How can a small protein hold on to a surface that is partly charged and partly greasy? This site on a DUF3168 domain-containing protein from Rhodospirillales sets arginines and lysine beside small helical residues and an exposed stretch of strand. Burying such a surface strips water from its polar groups, which then need new partners.

The target sequence is: MSPDASLAVQGAVFALLAADSGLGALIGPRLHDRRPEGAGFPHVVIGEASCLPDDSCTRAGQVHVLTLHAWSRYRGRAEAKRILAAMTAALHRQVPVLGGAHACVQARVTYGAVLDDGDGVTTHGVLRLRVVTEAITPHTT

The starting minibinder, of 84 residues, is: RSAFELAEELLDEGGVAEALADVEGDPVQPDVRPTKSGYAIDVTLIDADRKEVRWYLVLYNRKTGRFEAREVADPEEIDEIVAQ

Folding the sequences together gives this model.
Amino acid sequence: MSPDASLAVQGAVFALLAADSGLGALIGPRLHDRRPEGAGFPHVVIGEASCLPDDSCTRAGQVHVLTLHAWSRYRGRAEAKRILAAMTAALHRQVPVLGGAHACVQARVTYGAVLDDGDGVTTHGVLRLRVVTEAITPHTT
Amino acid sequence: RSAFELAEELLDEGGVAEALADVEGDPVQPDVRPTKSGYAIDVTLIDADRKEVRWYLVLYNRKTGRFEAREVADPEEIDEIVAQ
């Protein structure tokens, strides 16, 4: 049995962001799980994810680190900061239901930054989310 | 060096820590930008219940060595200060 929660975590993060009205007011429907060609601005991409085992309790578990990206062409950093703040409010210390064989134990925003992009017109926001999961063993008699 | 590394160094300065000591909330998303006089360090504060998002600006003046902090209502104001 291979209790990898990575897909469930990504789906839950997408659902939390897509349902958040504060974020929706900023980016509209422009939330993506991979970068589309010709994406309108501003937009958010759920980018890289990694995971490591975390068997520190009575159950098998994982630590997931997701990197989320915001892209803005506003004339300063304010729009990107508003987007990062909305994502943080939607995700920080949320414990989404993952379903099936996995439970989310913890989710925390651990990092955020706003950078000028190399093209001189785009601002890039980066946010990292740490998610701890454990396997649920449905069970026995 | 990256802006994140600079922000960590400036946040570890006693003056920045002192300037934010009375501010409630978890500071996230520090942003450090040069100004004519020194640095603008801004942070987003989210309380444990995540219902309040506030922005604080710490201005470091290189000539005086002083850190001055205040709340700002909108990150647009920070962009305007940095552009001066």

All structures and binding outcomes here are computed by a predictive model rather than measured. Each step mutates the parent sequence, meaning the best binder so far, and is compared with it.

## Step 1: Asp31Glu

Binder Asp31, on the first strand, forms salt bridges with target Arg77 and Lys81. Would Asp31Glu change how strongly the binder binds?

Prediction: Yes, it binds more weakly. The model cannot place the variant reliably. The charge is unchanged, so the extra methylene may spoil the fit. The parent sequence stays.

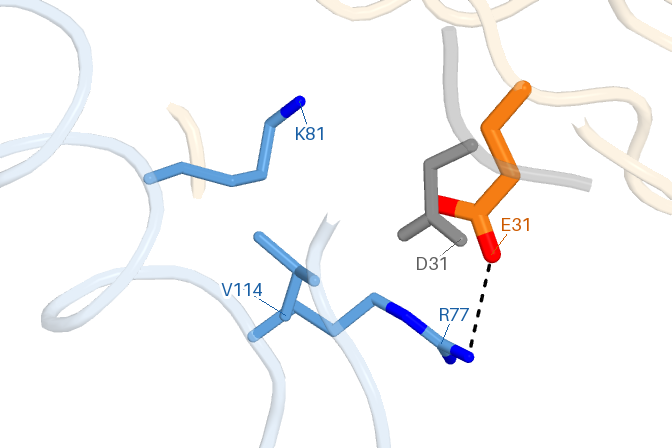
Asp31Glu near target Arg77, Lys81 and Val114, with the old side chain gray, the new one orange and target residues blue. Each close-up shows one of several predicted models, with close polar atoms joined by dashes; the text counts only contacts that most of the models share.

## Step 2: Pro30Phe + Phe67Tyr

Binder Pro30, on the first strand, grazes target Gly112; Phe67, on the fourth, makes no lasting contact. Does Pro30Phe + Phe67Tyr hurt or help binding?

Prediction: It helps, and this becomes the parent sequence. Phe30 still only grazes Gly112 and Tyr67 stays clear, but target His92 gains a hydrogen bond from binder Asp26 and packing from binder Ile46. Replacing proline frees a backbone NH, which may favor strand pairing, though neither mutation is tested alone.

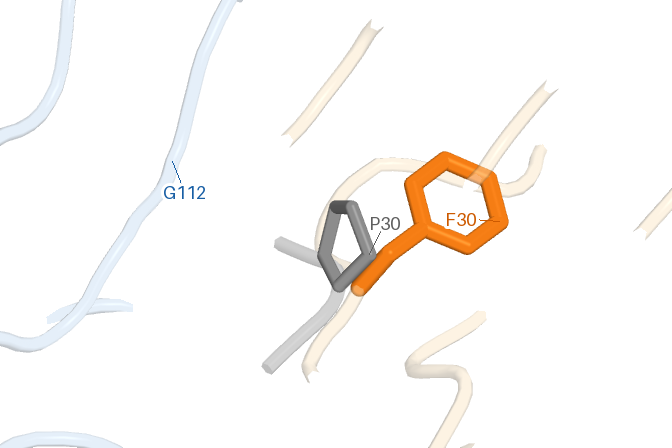
Pro30Phe beside target Gly112.

## Step 3: Asp74Ser + Glu76Ala

Binder Asp74, in a loop, and Glu76, on the third helix, pair with target Arg82. Glu76 also pairs with target Arg75, hydrogen-bonds to Tyr74 and lies against Tyr74 and Ala78. Is Asp74Ser + Glu76Ala a stronger binder or a weaker one?

Prediction: A much weaker one, with no dependable docking arrangement. Leaving the target's arginines without these acidic partners is the likely cost, and the pair is dropped.

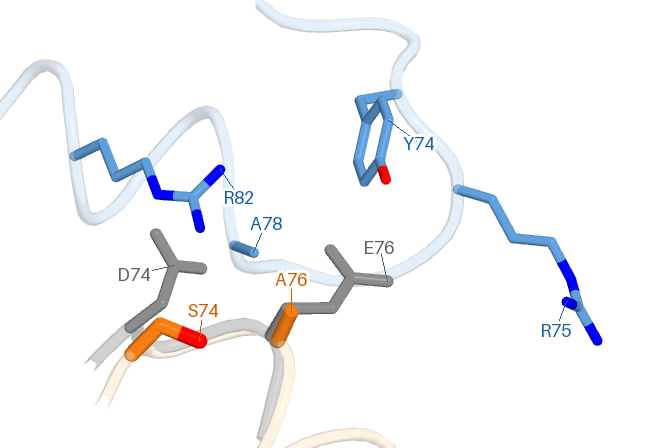
Asp74Ser + Glu76Ala near target Tyr74, Arg75, Ala78 and Arg82.

## Step 4: Asp31Gln

Binder Asp31 still pairs with target Arg77 and Lys81. Would Asp31Gln make any difference to binding?

Prediction: Yes, binding is far weaker, and the placement is uncertain. Glutamine is both longer and neutral. Together with step 1, this suggests that the position needs a short side chain, probably a charged one. Asp31 remains.

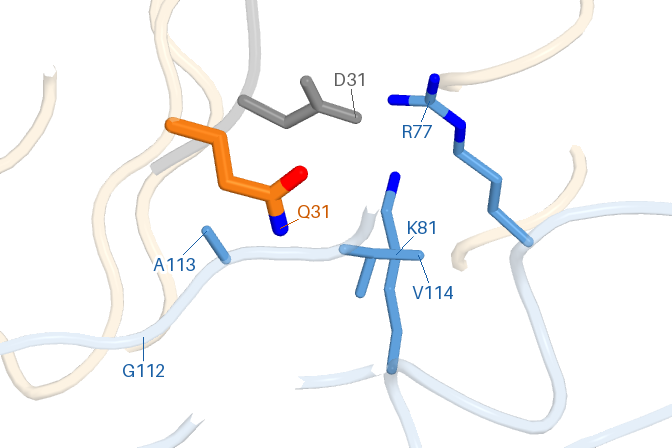
Asp31Gln near target Arg77, Lys81 and Gly112 to Val114.

## Step 5: Asp31Glu + Asp42Gly

Binder Asp42, on the second strand, shares target Lys81 with Asp31, which also reaches target Arg77. Does Asp31Glu + Asp42Gly help or hurt?

Prediction: It hurts greatly, leaving no trustworthy model of the complex. Glycine removes a partner for Lys81 and may loosen the strand, but Glu31 is already unfavorable alone. Neither is kept.

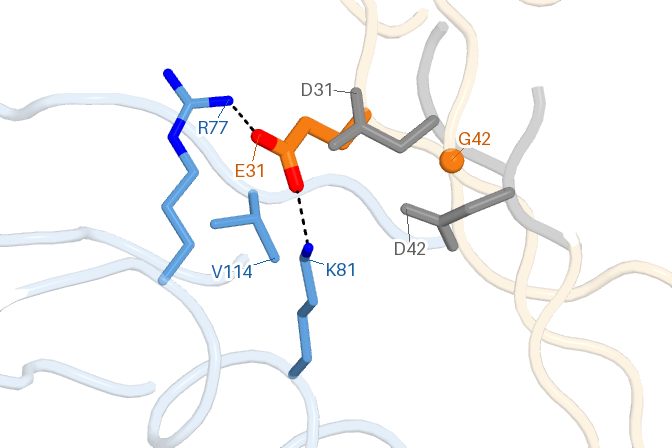
Asp31Glu + Asp42Gly near target Arg77, Lys81 and Val114.

## Step 6: Phe4Leu + Glu76Arg

Binder Phe4, on the first helix, rests against target Tyr111, while Glu76 engages target Tyr74, Arg75, Ala78 and Arg82. Which describes Phe4Leu + Glu76Arg, stronger or weaker?

Prediction: Weaker, so the parent sequence stands. Leu4 still meets Tyr111. Arg76 touches Tyr74 but loses the hydrogen bond and salt bridges, putting positive charge near Arg82, and binder Pro75 loses contact with target Lys81. Repulsion is plausible, although Leu4 may contribute.

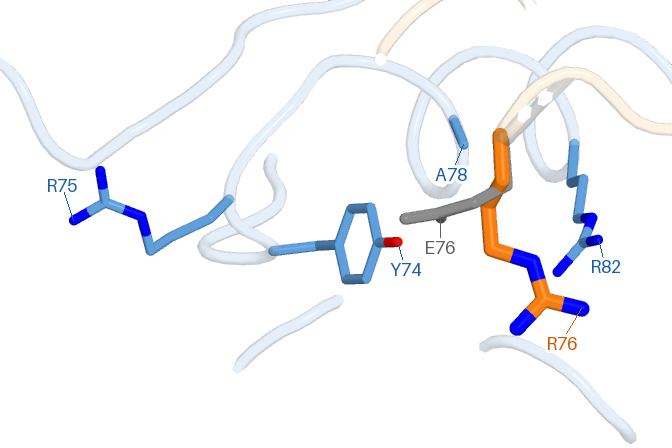
Glu76Arg near target Tyr74, Arg75, Ala78 and Arg82.

## Step 7: Asp42Glu + Ile46Val

On the binder's second strand, Asp42 pairs with target Lys81, and Ile46 covers target Thr88, Ala89 and His92. Would Asp42Glu + Ile46Val alter binding?

Prediction: Yes, it becomes far weaker, with no reliable bound arrangement. A longer acid may misplace its charge and a smaller hydrophobe may leave a gap. Their effects cannot be separated, and both are discarded.

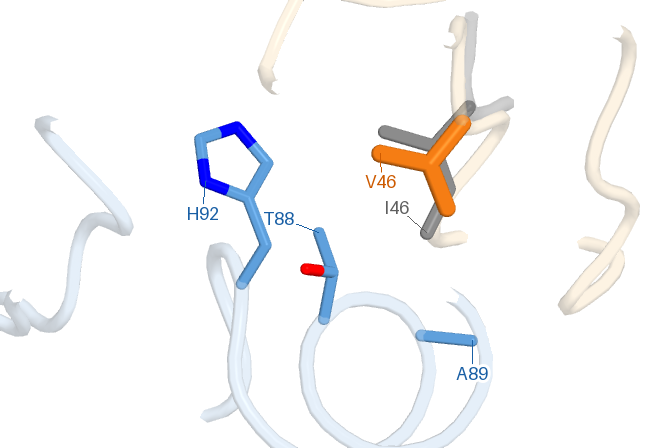
Ile46Val beside target Thr88, Ala89 and His92.

## Step 8: Arg33Glu + Pro75Ala

Binder Arg33, on the first strand, leans on target Arg77, close to its positive charge and that of Lys81. Pro75, on the third helix, nestles against target Ala78, Lys81 and Arg82. Does Arg33Glu + Pro75Ala hurt or help?

Prediction: It hurts, and is set aside. Glu33 gains salt bridges to Arg77 and Lys81, but Ala75 misses Arg82. Binder Asp31 also loses its pairing with Lys81, and Asp26 its hydrogen bond to target His92. The new acid may compete with Asp31, or the proline ring may be needed for fit.

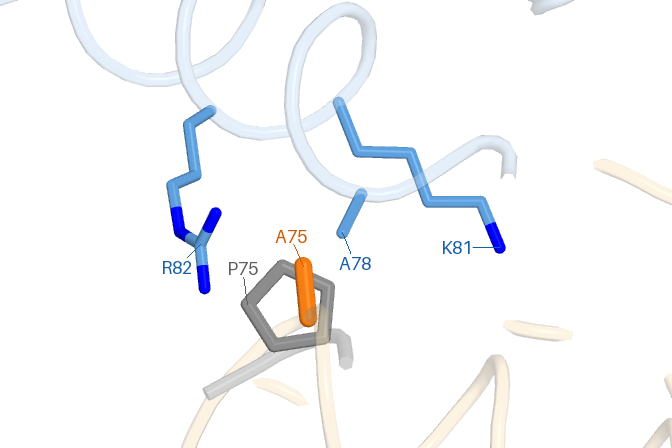
Pro75Ala near target Ala78, Lys81 and Arg82.

## Step 9: Ser37Asp

Binder Ser37 sits in a loop with no persistent target contact. Is Ser37Asp a stronger binder or a weaker one?

Prediction: A stronger one, and the new parent sequence. Asp37 also stays clear of the target, so contacts do not explain the gain. Long-range attraction to the basic site is one possibility.

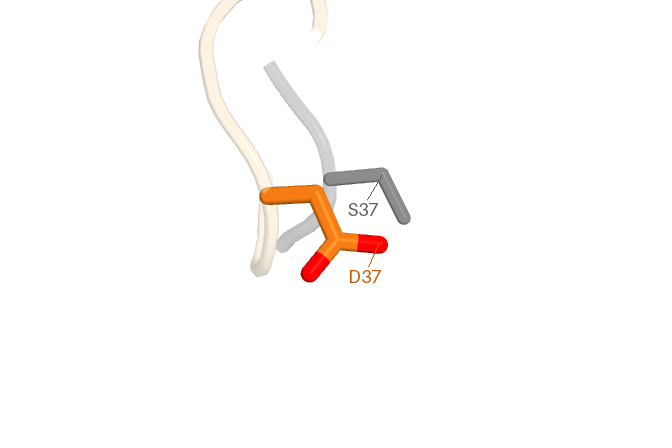
Ser37Asp, with no target residue close enough to draw.

## Step 10: Leu45Tyr + Lys51Arg

Binder Leu45, on the second strand, has no regular target partner; Lys51, on the third, brushes target Ala89 and Gln94. Would Leu45Tyr + Lys51Arg shift binding?

Prediction: Yes, it is far stronger, and both mutations enter the parent sequence. Neither new side chain holds a lasting target contact. They may steady the binder's sheet, but the contacts offer no explanation and neither mutation can take sole credit.

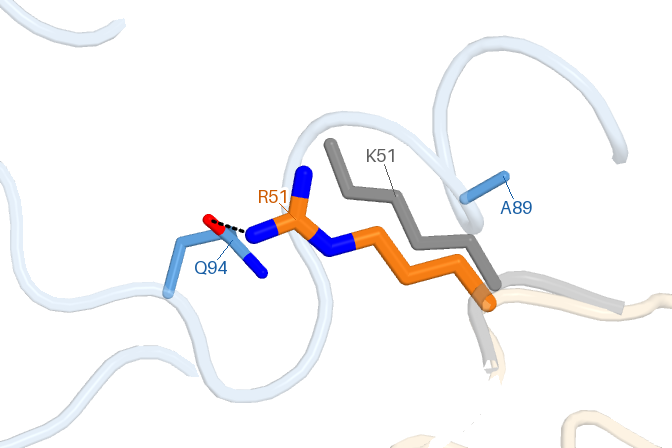
Lys51Arg near target Ala89 and Gln94.

## Step 11: Glu71Arg

Binder Glu71, on the fourth strand, does not engage the target. Does Glu71Arg help or hurt?

Prediction: Neither, and the parent sequence is retained. Arg71 also lies outside the interface, which probably makes the charge reversal tolerable.

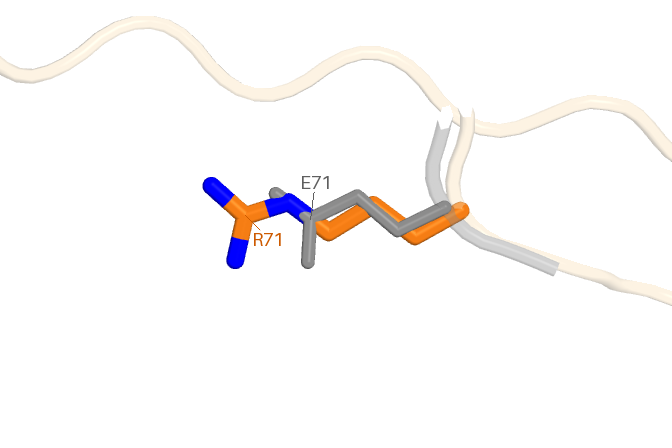
Glu71Arg, with no target residue near enough to show.

## Step 12: Ile46Met + Glu76Lys

Binder Ile46 lies against target Thr88, Ala89 and His92, and Glu76 engages target Tyr74, Ala78 and Arg82. Does Ile46Met + Glu76Lys make a stronger binder or a weaker one?

Prediction: A weaker one, which is not kept. Met46 preserves the isoleucine's contacts, whereas Lys76 only skims its neighbors, losing the hydrogen bond to Tyr74 and salt bridge to Arg82. Steps 3 and 6 also point to the missing acid, though always alongside another mutation.

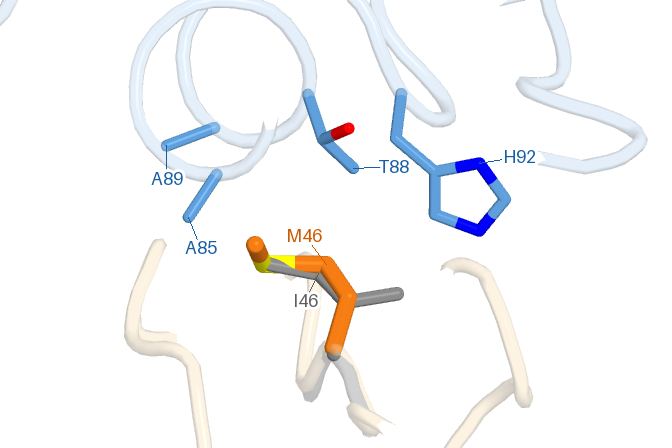
Ile46Met beside target Ala85, Thr88, Ala89 and His92.

## Step 13: Ala7Leu + Glu13Arg

Binder Ala7, on the first helix, and Glu13, in a loop, lack stable target contacts. Would Ala7Leu + Glu13Arg bind any differently?

Prediction: No, essentially the same, so the parent sequence stays. Neither replacement engages the target, which probably explains the indifference.

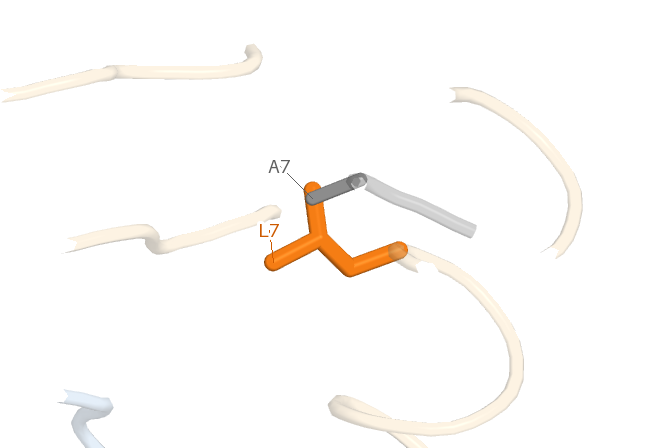
Ala7Leu, with no target residue within drawing range.

## Step 14: Ala7Leu + Glu71Arg

Neither binder Ala7 nor Glu71 has a consistent partner on the target. Does Ala7Leu + Glu71Arg hurt or help?

Prediction: Neither. Leu7 and Arg71 form no lasting contacts, in keeping with steps 11 and 13, and are not carried forward.

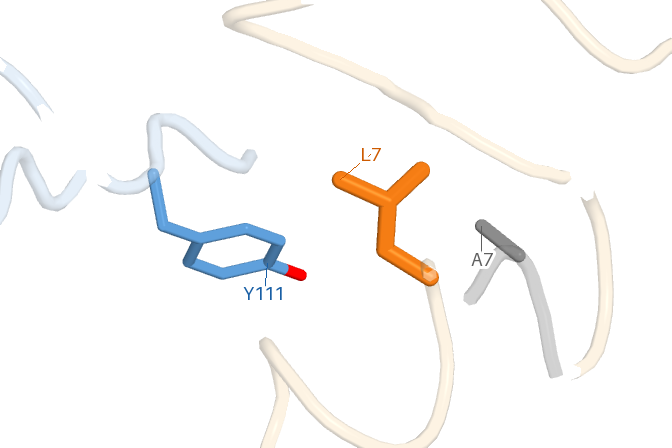
Ala7Leu near target Tyr111, with the old binder laid onto the new pose.

## Step 15: Asp31Glu + Arg51Gln

Binder Asp31 both presses against and pairs with target Arg77 and Lys81; Arg51 has no sustained contact. Is Asp31Glu + Arg51Gln stronger or weaker?

Prediction: Far weaker, and the pair is dropped. Glu31 keeps the salt bridges but no longer lies against Lys81, and Gln51 grazes target Ala89, His92 and Gln94. Binder Gln29 and Phe30 lose their hydrogen bonds to the backbones of target Lys81 and Gly112, respectively. The longer acid may push the strand out of place, though losing Arg51 could also matter.

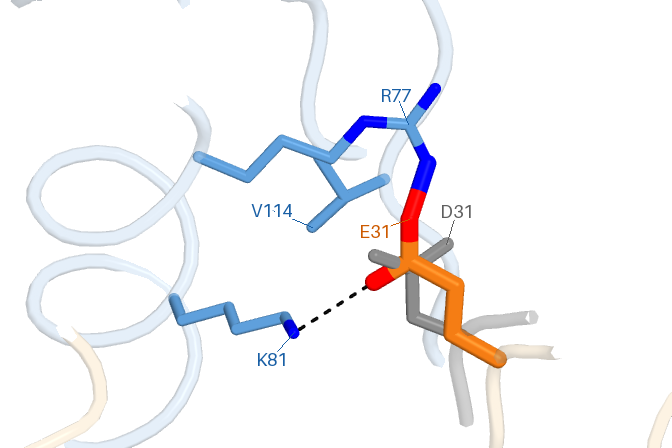
Asp31Glu near target Arg77, Lys81 and Val114.

## Step 16: Glu13Arg

Binder Glu13 sits in its loop without a target partner. Would Glu13Arg alone change binding?

Prediction: No, it is about the same, and Glu13 stays. Arg13 remains outside the interface. Binder Arg51 gains a hydrogen bond to the backbone of target Ala89, with no evident benefit.

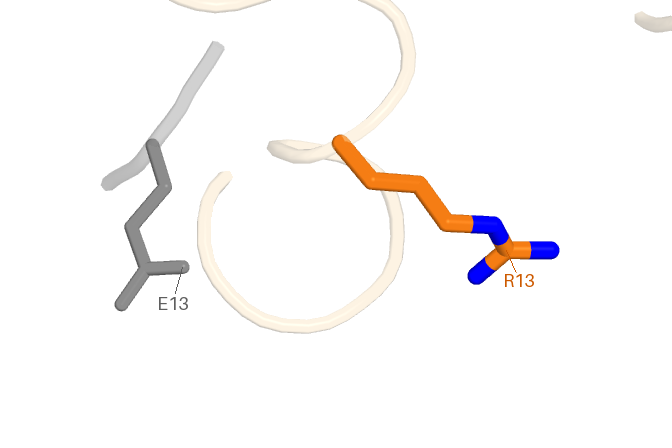
Glu13Arg, with the old binder laid onto the new pose and no target residue close enough to draw.

## Step 17: Phe4Tyr + Asp42Tyr

Binder Phe4 contacts target Tyr111, and Asp42 pairs with target Lys81. Does Phe4Tyr + Asp42Tyr help or hurt?

Prediction: It hurts greatly, and the model finds no convincing placement. Tyr42 puts a bulky neutral ring where a small acid sat, a likely cause, although the hydroxyl of Tyr4 may contribute. Neither is adopted.

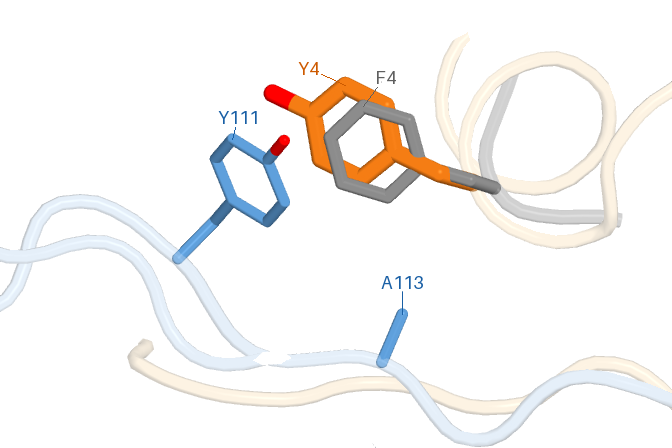
Phe4Tyr beside target Tyr111 and Ala113.

## What this target wants

The best design comes from step 10 and carries Pro30Phe + Ser37Asp + Leu45Tyr + Lys51Arg + Phe67Tyr. It is predicted to bind far more strongly than the start, with a confidently modelled interface.

Its sequence is: RSAFELAEELLDEGGVAEALADVEGDPVQFDVRPTKDGYAIDVTYIDADRREVRWYLVLYNRKTGRYEAREVADPEEIDEIVAQ

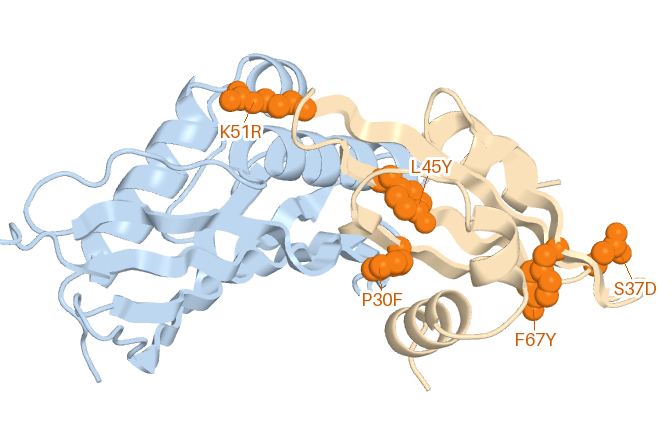
The final complex, with the target pale blue, the binder pale orange and side chains that differ from the start as orange spheres.

The predictions favor well-fitted acids facing the target's basic helix: binder Asp31 for Arg77 and Lys81, Asp42 for Lys81, and Asp74 and Glu76 for Arg82. The evidence is clearest at position 31, where even glutamate alone is unfavorable. Further along the site, binder Asp26 engages target His92 and Arg93, while binder Asp79 hydrogen-bonds to the backbone of target Arg77 and Ala78.

They also favor keeping the backbone pairing of binder Val28 and Phe30 with target Gly112, and the nonpolar contacts around it: binder Phe4 on Tyr111, Ile46 on Thr88, Ala89 and His92, Val53 and Trp55 on Ala85, and Pro75 against Ala78, Lys81 and Arg82.

The modelled results argue against lengthening or neutralizing Asp31 and, from paired mutations only, against replacing Asp42 or making position 76 positive. New salt bridges do not guarantee a predicted gain. The mutations tried at binder positions 7, 13 and 71 change little, yet every predicted improvement comes from side chains with little or no target contact, so positions that support the interface deserve attention too.